Interviewer: The target is an acyl carrier protein from Oscillospiraceae: MVKEKIIEMLAEATDVEASTITLDTKFSDLGVDSLDMTEMCMDLEDEFGIEFTPSPEITTVGKLVEAVEKLTNED

The starting minibinder is: SIPISMLPPAQRKVAEKTANNVLVFLPDLTEGVSVSRIESIIANFVRDNAGKGWSDREMIKRAVLFAERVLREIKNQ

A model of the two together, with the target as the first chain:
Amino acid sequence: MVKEKIIEMLAEATDVEASTITLDTKFSDLGVDSLDMTEMCMDLEDEFGIEFTPSPEITTVGKLVEAVEKLTNED
Amino acid sequence: SIPISMLPPAQRKVAEKTANNVLVFLPDLTEGVSVSRIESIIANFVRDNAGKGWSDREMIKRAVLFAERVLREIKNQ
Repeated sequence: MVKEKIIEMLAEATDVEASTITLDTKFSDLGVDSLDMTEMCMDLEDEFGIEFTPSPEITTVGKLVEAVEKLTNED
Repeated sequence: SIPISMLPPAQRKVAEKTANNVLVFLPDLTEGVSVSRIESIIANFVRDNAGKGWSDREMIKRAVLFAERVLREIKNQ
């Protein structure tokens, strides 16, 4: 759920095929701009009902998924 | 110029979110620029535009774009 939503948002923002985006993909390699990332973070807050503050260690898709999952407590 | 801490509480939250986004998503532009300088750029923008009737989402988006433009100018010096 979280992983699939984030990959979908990234693919939409970058015009990169969703199938090429993995948990190890770096945001720098996708070429997302700061506005796209800012908007995506706010969309994730709305989608999952969380308050999310990104941090510098979130450099890959997988780290973003992990951070959001912790806040949603999906289990 | 002002620090984020001098903003009214509602503006502080917006400025803090903006600063975090800028620091995390624009590392090439923030390299070599102090965190306090980045925060002042954002705090001034948020204060100067607080009367525009923008939502927090709109303020954050515009503040990130503004900070990016200022940082690009700094890099070109």

Designer: The structures and binding effects discussed here are all computed estimates, which only experiments could confirm.

Interviewer: After Arg57Asn/Lys61Met, how well does this binder bind?

Designer: Far less well than the starting design, our baseline, according to the prediction. On binder helix 4, Arg57 lies against target Met42 and forms salt bridges with target Asp43 and Asp46. Binder Lys61 touches target Leu35 and Met42 and pairs with Glu39. The mutant has no reliable placement, plausibly because neutral side chains cannot complement this acidic helix.

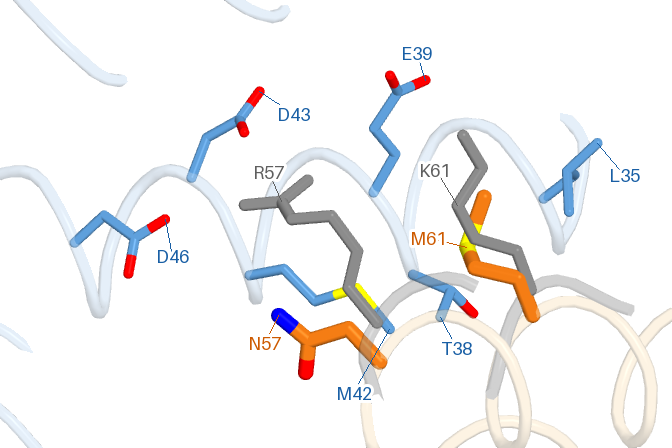
Binder Arg57Asn/Lys61Met, with old side chains gray and new ones orange, beside target Leu35, Glu39, Met42, Asp43 and Asp46 in blue. Throughout, dashed lines are the polar contacts of just the one model drawn; the text goes by what most predictions agree on, which may be fewer bonds.

Interviewer: What verdict would you give Lys17Pro/Arg57His?

Designer: Unfavourable; predicted binding falls sharply. Binder Lys17 normally pairs with target Glu45. Proline removes that charge and may disrupt binder helix 2, while a short, mostly neutral histidine is unlikely to replace arginine's salt bridges. The modelled complex is too uncertain to show new contacts.

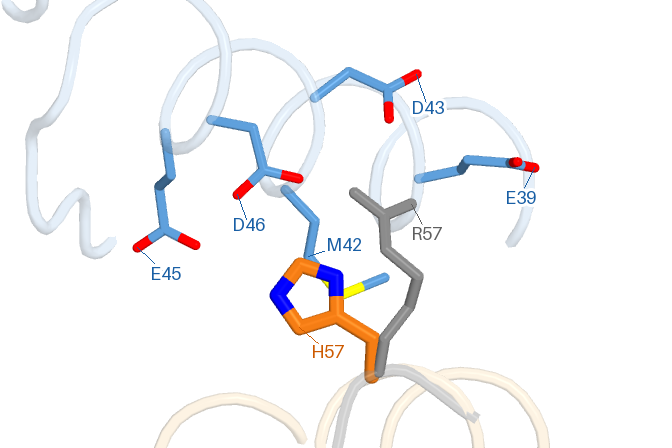
Binder Arg57His, overlaid on the baseline pose, near target Met42, Asp43 and Asp46.

Interviewer: Is binding better after Asn20Asp/Phe25Arg/Arg57Trp, or not?

Designer: No, it is predicted to be much worse. In the baseline, binder Asn20 touches target Thr53, and binder Phe25 nestles among target Ser34, Met37, Cys41 and Pro54. Putting a charge in that largely nonpolar patch could be costly, as could losing the binder's Arg57, but no dependable arrangement emerges to check either idea.

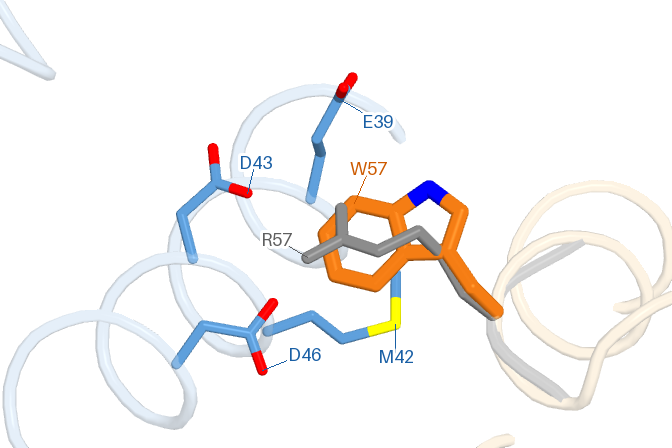
Binder Arg57Trp, superimposed on the baseline pose, near target Glu39, Met42, Asp43 and Asp46.

Interviewer: How well does the binder do with Arg57Asp/Ile60Phe/Lys61Arg?

Designer: Less well than before, the prediction says, and its position on the target is uncertain. Binder position 61 stays positive, while binder Ile60, which rests on target Met42, becomes bulkier. Aspartate at binder position 57 would face target Asp43 and Asp46, so repulsion may contribute.

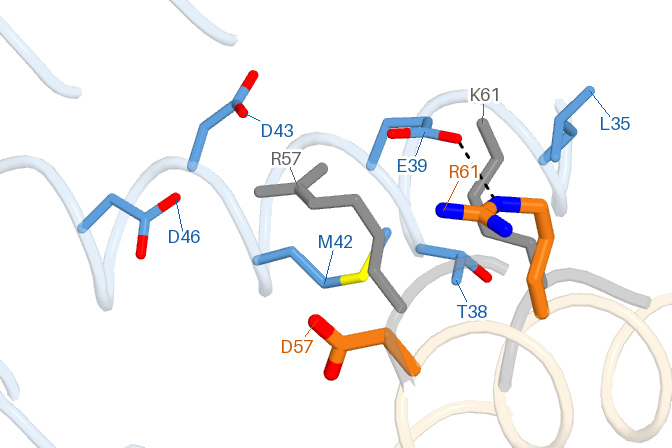
Binder Arg57Asp/Lys61Arg with target Leu35, Glu39, Met42, Asp43 and Asp46.

Interviewer: What is your verdict on Lys17Glu/Val64Ile?

Designer: Unfavourable; computed binding drops a long way. Reversing the charge of binder Lys17 would turn attraction to target Glu45 into repulsion. Binder Val64 only grazes target Ser34 and Thr38, and without a trustworthy complex I cannot say what isoleucine does there.

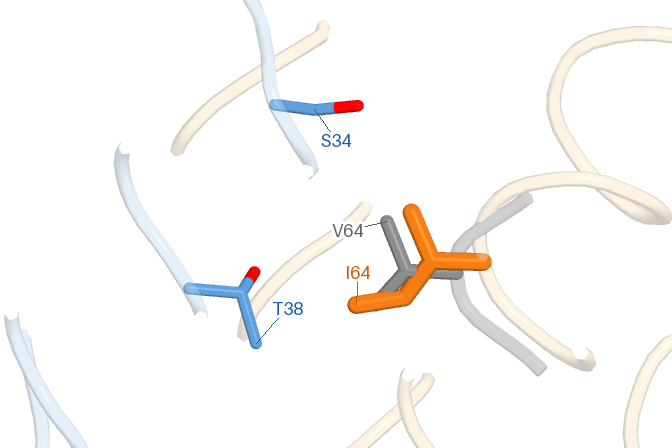
Binder Val64Ile beside target Ser34 and Thr38.

Interviewer: Is binding better after Asn21His/Val64Phe, or not?

Designer: Better, yes, in the prediction, and this mutant becomes the baseline. On binder helix 2, Asn21 simply touches target Thr38, whereas histidine also hydrogen-bonds to it and reaches target Pro54. On helix 4, binder Phe64 settles against target Ser34, Leu35 and Thr38, apparently filling space that valine leaves open.

Binder Phe25 also gains contact with target Thr38, although binder Lys61 leaves target Met42 and binder Glu68 loses its hydrogen bond to target Ser34. Fuller packing seems to outweigh those losses, but neither mutation can take sole credit.

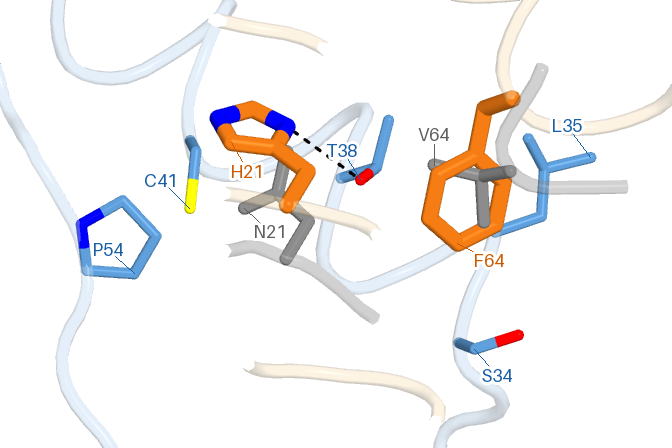
Binder Asn21His/Val64Phe with target Ser34, Leu35, Thr38, Cys41 and Pro54.

Interviewer: After Lys13Arg/Asn20Val, how well does it bind?

Designer: About as well as before, by the computed estimate, so the baseline stays. Arginine at binder position 13 preserves lysine's salt bridge to target Glu51. Binder Asn20 now only brushes target Thr53 and Pro54; valine sits more firmly against that proline, and binder His21 gains target Cys41. The added contacts bring no evident benefit.

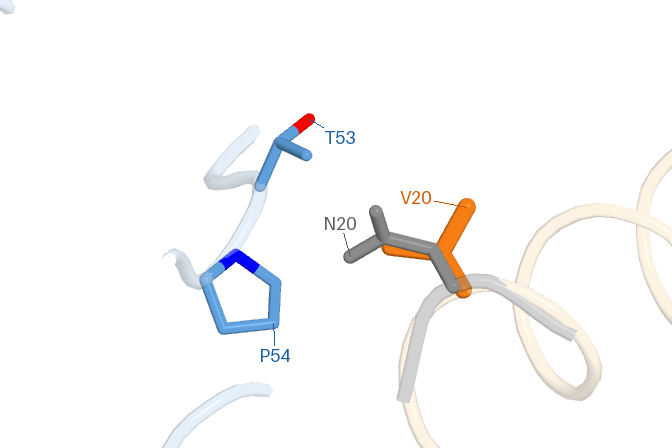
Binder Asn20Val beside target Thr53 and Pro54.

Interviewer: How would you judge Phe25Met/Arg57Trp?

Designer: Unfavourable; expected binding goes down steeply, with no credible bound arrangement. Methionine is nonpolar but lacks the broad ring that binder Phe25 sets against target Met37, Cys41 and their neighbours. Tryptophan cannot form arginine's salt bridges to target Asp43 and Asp46. Either loss could matter.

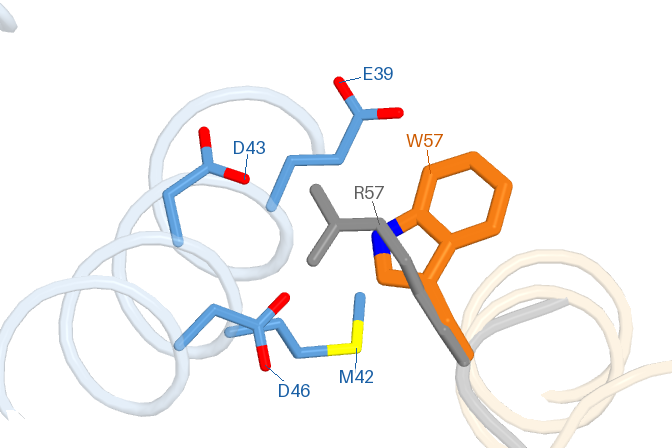
Binder Arg57Trp, placed on the baseline pose, with target Glu39, Met42, Asp43 and Asp46.

Interviewer: Does Lys61Arg/Phe64Ser improve binding, or not?

Designer: No, it is modelled as worse. Binder Arg61 keeps lysine's contact with target Leu35 but loses the salt bridge to target Glu39, despite carrying the same charge. Binder Ser64 merely skims target Thr38, giving up the ring's packing, and binder Phe25 loses that threonine too. Both charge pairing and surface coverage appear to suffer.

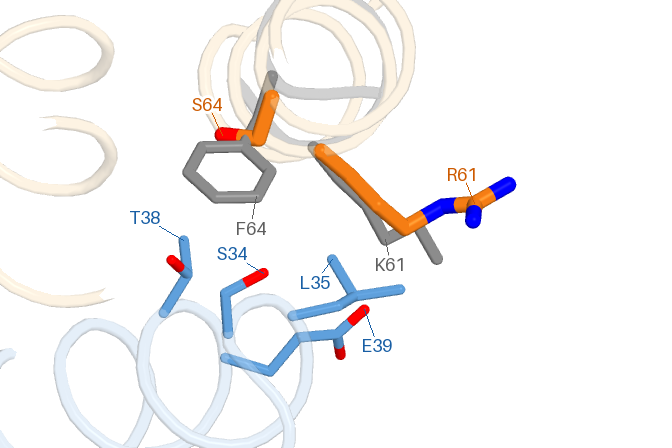
Binder Lys61Arg/Phe64Ser with target Ser34, Leu35, Thr38 and Glu39.

Interviewer: How well does the Arg57Glu/Phe64Tyr mutant bind?

Designer: Far less well than the baseline, as predicted here. Glutamate puts a negative charge where binder Arg57 pairs with target Asp43 and Asp46. Tyrosine adds a hydroxyl to the ring lying against target Ser34, Leu35 and Thr38. Both may be poorly accommodated, though the mutant's placement is too doubtful to tell.

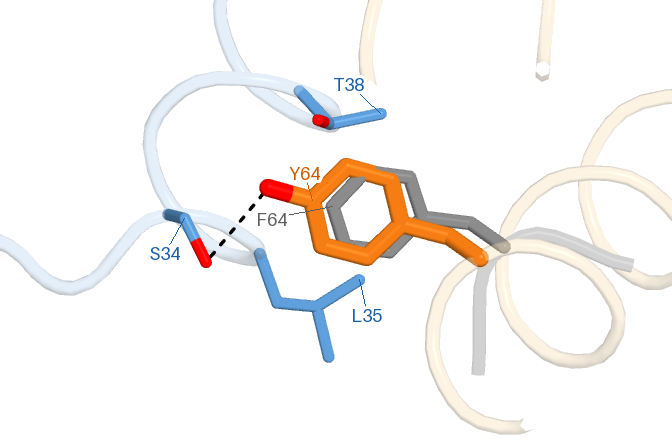
Binder Phe64Tyr beside target Ser34, Leu35 and Thr38.

Interviewer: What verdict does Phe25Leu/Leu65His get?

Designer: Unfavourable; predicted binding goes down. Binder Leu25 retains target Met37 and Thr38 but, unlike phenylalanine, misses Ser34, Cys41 and Pro54. On helix 4, binder Leu65 leans on target Leu35, whereas histidine finds no lasting partner. I infer that too much nonpolar contact is lost.

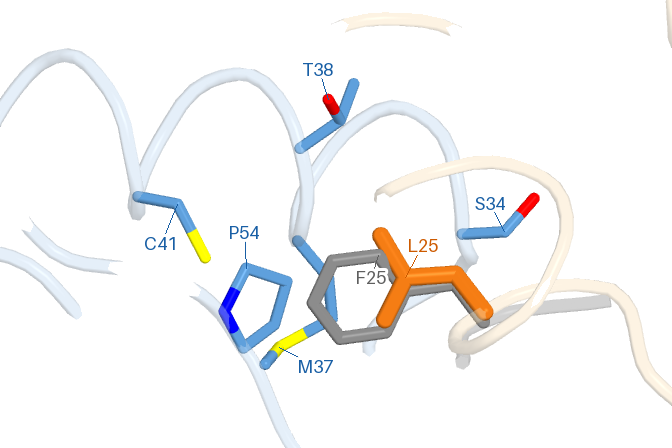
Binder Phe25Leu among target Ser34, Met37, Thr38, Cys41 and Pro54.

Interviewer: Is binding better after Glu31Arg/Ile60Lys, or not?

Designer: Yes, it is computed to be better, and both mutations join the baseline. Binder position 31 sits in a loop, with no persistent target contact before or after. Binder Lys60 rests on target Met42, as isoleucine does. The contacts don't explain the gain, though a more positive binder may suit this acidic target.

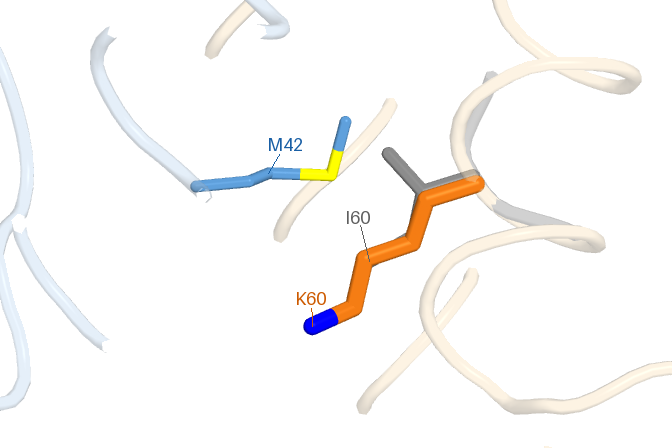
Binder Ile60Lys beside target Met42.

Interviewer: After Pro3Leu/Lys60Ile, how well does it bind?

Designer: It is expected to bind about as well as before, so neither mutation is kept. Binder position 3, in helix 1, stays off the interface, and the restored isoleucine still meets target Met42. This suggests lysine is not essential at binder position 60, although the accompanying mutation prevents a clean comparison.

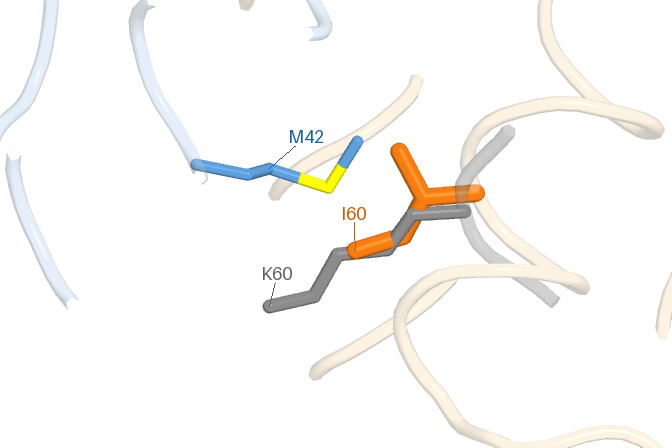
Binder Lys60Ile beside target Met42.

Interviewer: What is the verdict on Ile2Tyr/Met6Gly/Phe66Asp?

Designer: Neutral; predicted binding is flat, and the baseline stands. Binder positions 2 and 6 lie in helix 1, and 66 in helix 4. None engages the target consistently with either side chain, which may be why such large chemical changes register so little.

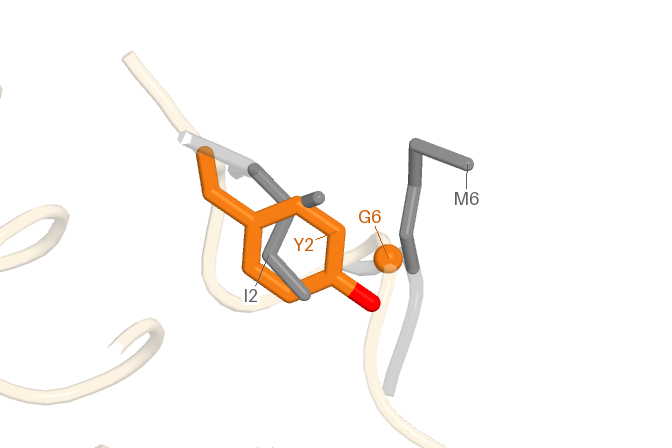
Binder Ile2Tyr/Met6Gly, with no target residue near enough to draw.

Interviewer: Is binding better with Phe64Tyr/Leu65Ala, or not?

Designer: No, the prediction is far worse. Binder Tyr64 keeps the ring's contacts with target Ser34, Leu35 and Thr38 and adds a hydrogen bond to that serine. However, binder Ala65 loses leucine's contact with target Leu35, and binder Phe25 loses target Ser34. A new hydrogen bond may not repay lost packing and the cost of removing water from a hydroxyl.

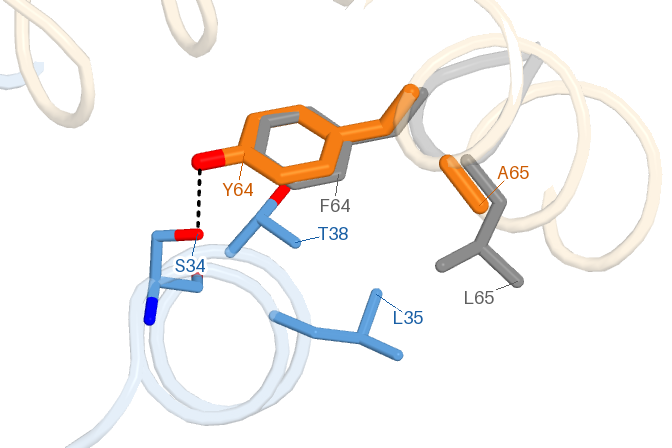
Binder Phe64Tyr/Leu65Ala with target Ser34, Leu35 and Thr38.

Interviewer: How well does the binder fare with Phe25Asp/Arg57Leu?

Designer: Much less well, in the computed result, and it finds no convincing position. Aspartate replaces the ring against target Met37, Cys41 and Pro54 with a small charged group. Leucine offers no charge to target Asp43 and Asp46. Each seems mismatched to its patch.

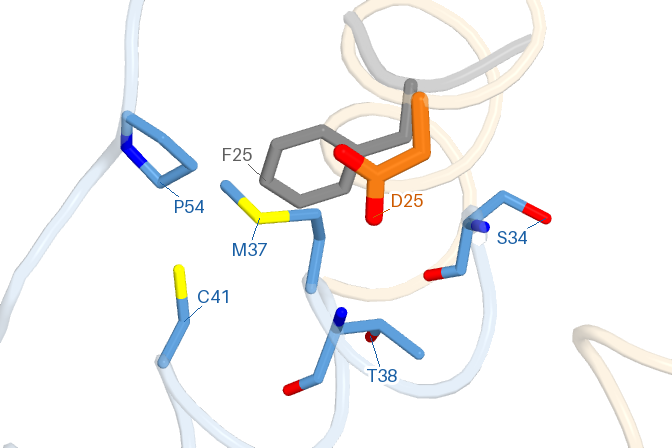
Binder Phe25Asp, overlaid on the baseline pose, among target Ser34, Met37, Thr38, Cys41 and Pro54.

Interviewer: What verdict would you give Pro3Leu/Val14Ile/Ser40Asp?

Designer: Favourable; predicted binding goes up, and this mutant becomes the baseline. These binder positions lie in helices 1, 2 and 3 respectively, and none holds a stable target contact before or after. The contacts therefore leave the gain unexplained. An effect on the binder's own fold is possible, but no single mutation can be credited.

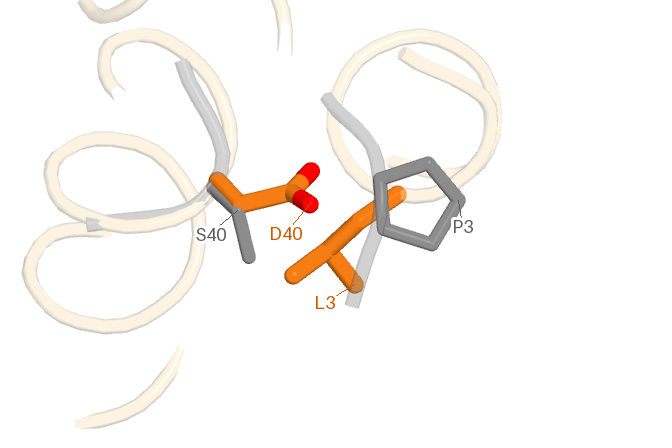
Binder Pro3Leu/Ser40Asp, with no target residue close enough to show.

Interviewer: Which design is best overall?

Designer: The one carrying Pro3Leu/Val14Ile/Asn21His/Glu31Arg/Ser40Asp/Ile60Lys/Val64Phe. It has a confidently modelled interface and is predicted to bind far better than the start. Its sequence is: SILISMLPPAQRKIAEKTANHVLVFLPDLTRGVSVSRIEDIIANFVRDNAGKGWSDREMKKRAFLFAERVLREIKNQ

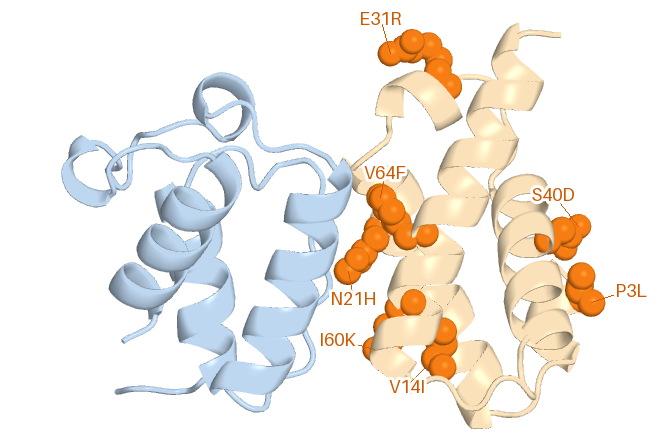
The final complex, with the target pale blue, the binder pale orange and side chains that differ from the start as orange spheres.

Interviewer: What does this target want from a binder?

Designer: The predictions favour a well-packed centre flanked by positive charges. At the centre, they prefer phenylalanine at binder position 25, against target Ser34, Met37, Thr38, Cys41 and Pro54, and another at binder position 64, over target Ser34, Leu35 and Thr38. Binder His21 hydrogen-bonds to target Thr38, binder Leu65 covers target Leu35, and binder Val24 lies along the target loop from Pro54 to Pro56.

Around that centre, binder Lys13, Lys17 and Lys61 pair with target Glu51, Glu45 and Glu39 respectively, and binder Arg57 with target Asp43 and Asp46. Binder position 60 accepts isoleucine or lysine against target Met42.

The predictions argue against replacing binder Arg57, Lys17 or Phe25, putting serine or tyrosine at binder position 64, or giving up binder Leu65. Every mutant with such a change fares worse, though always with other mutations present, so each position's individual importance remains an inference.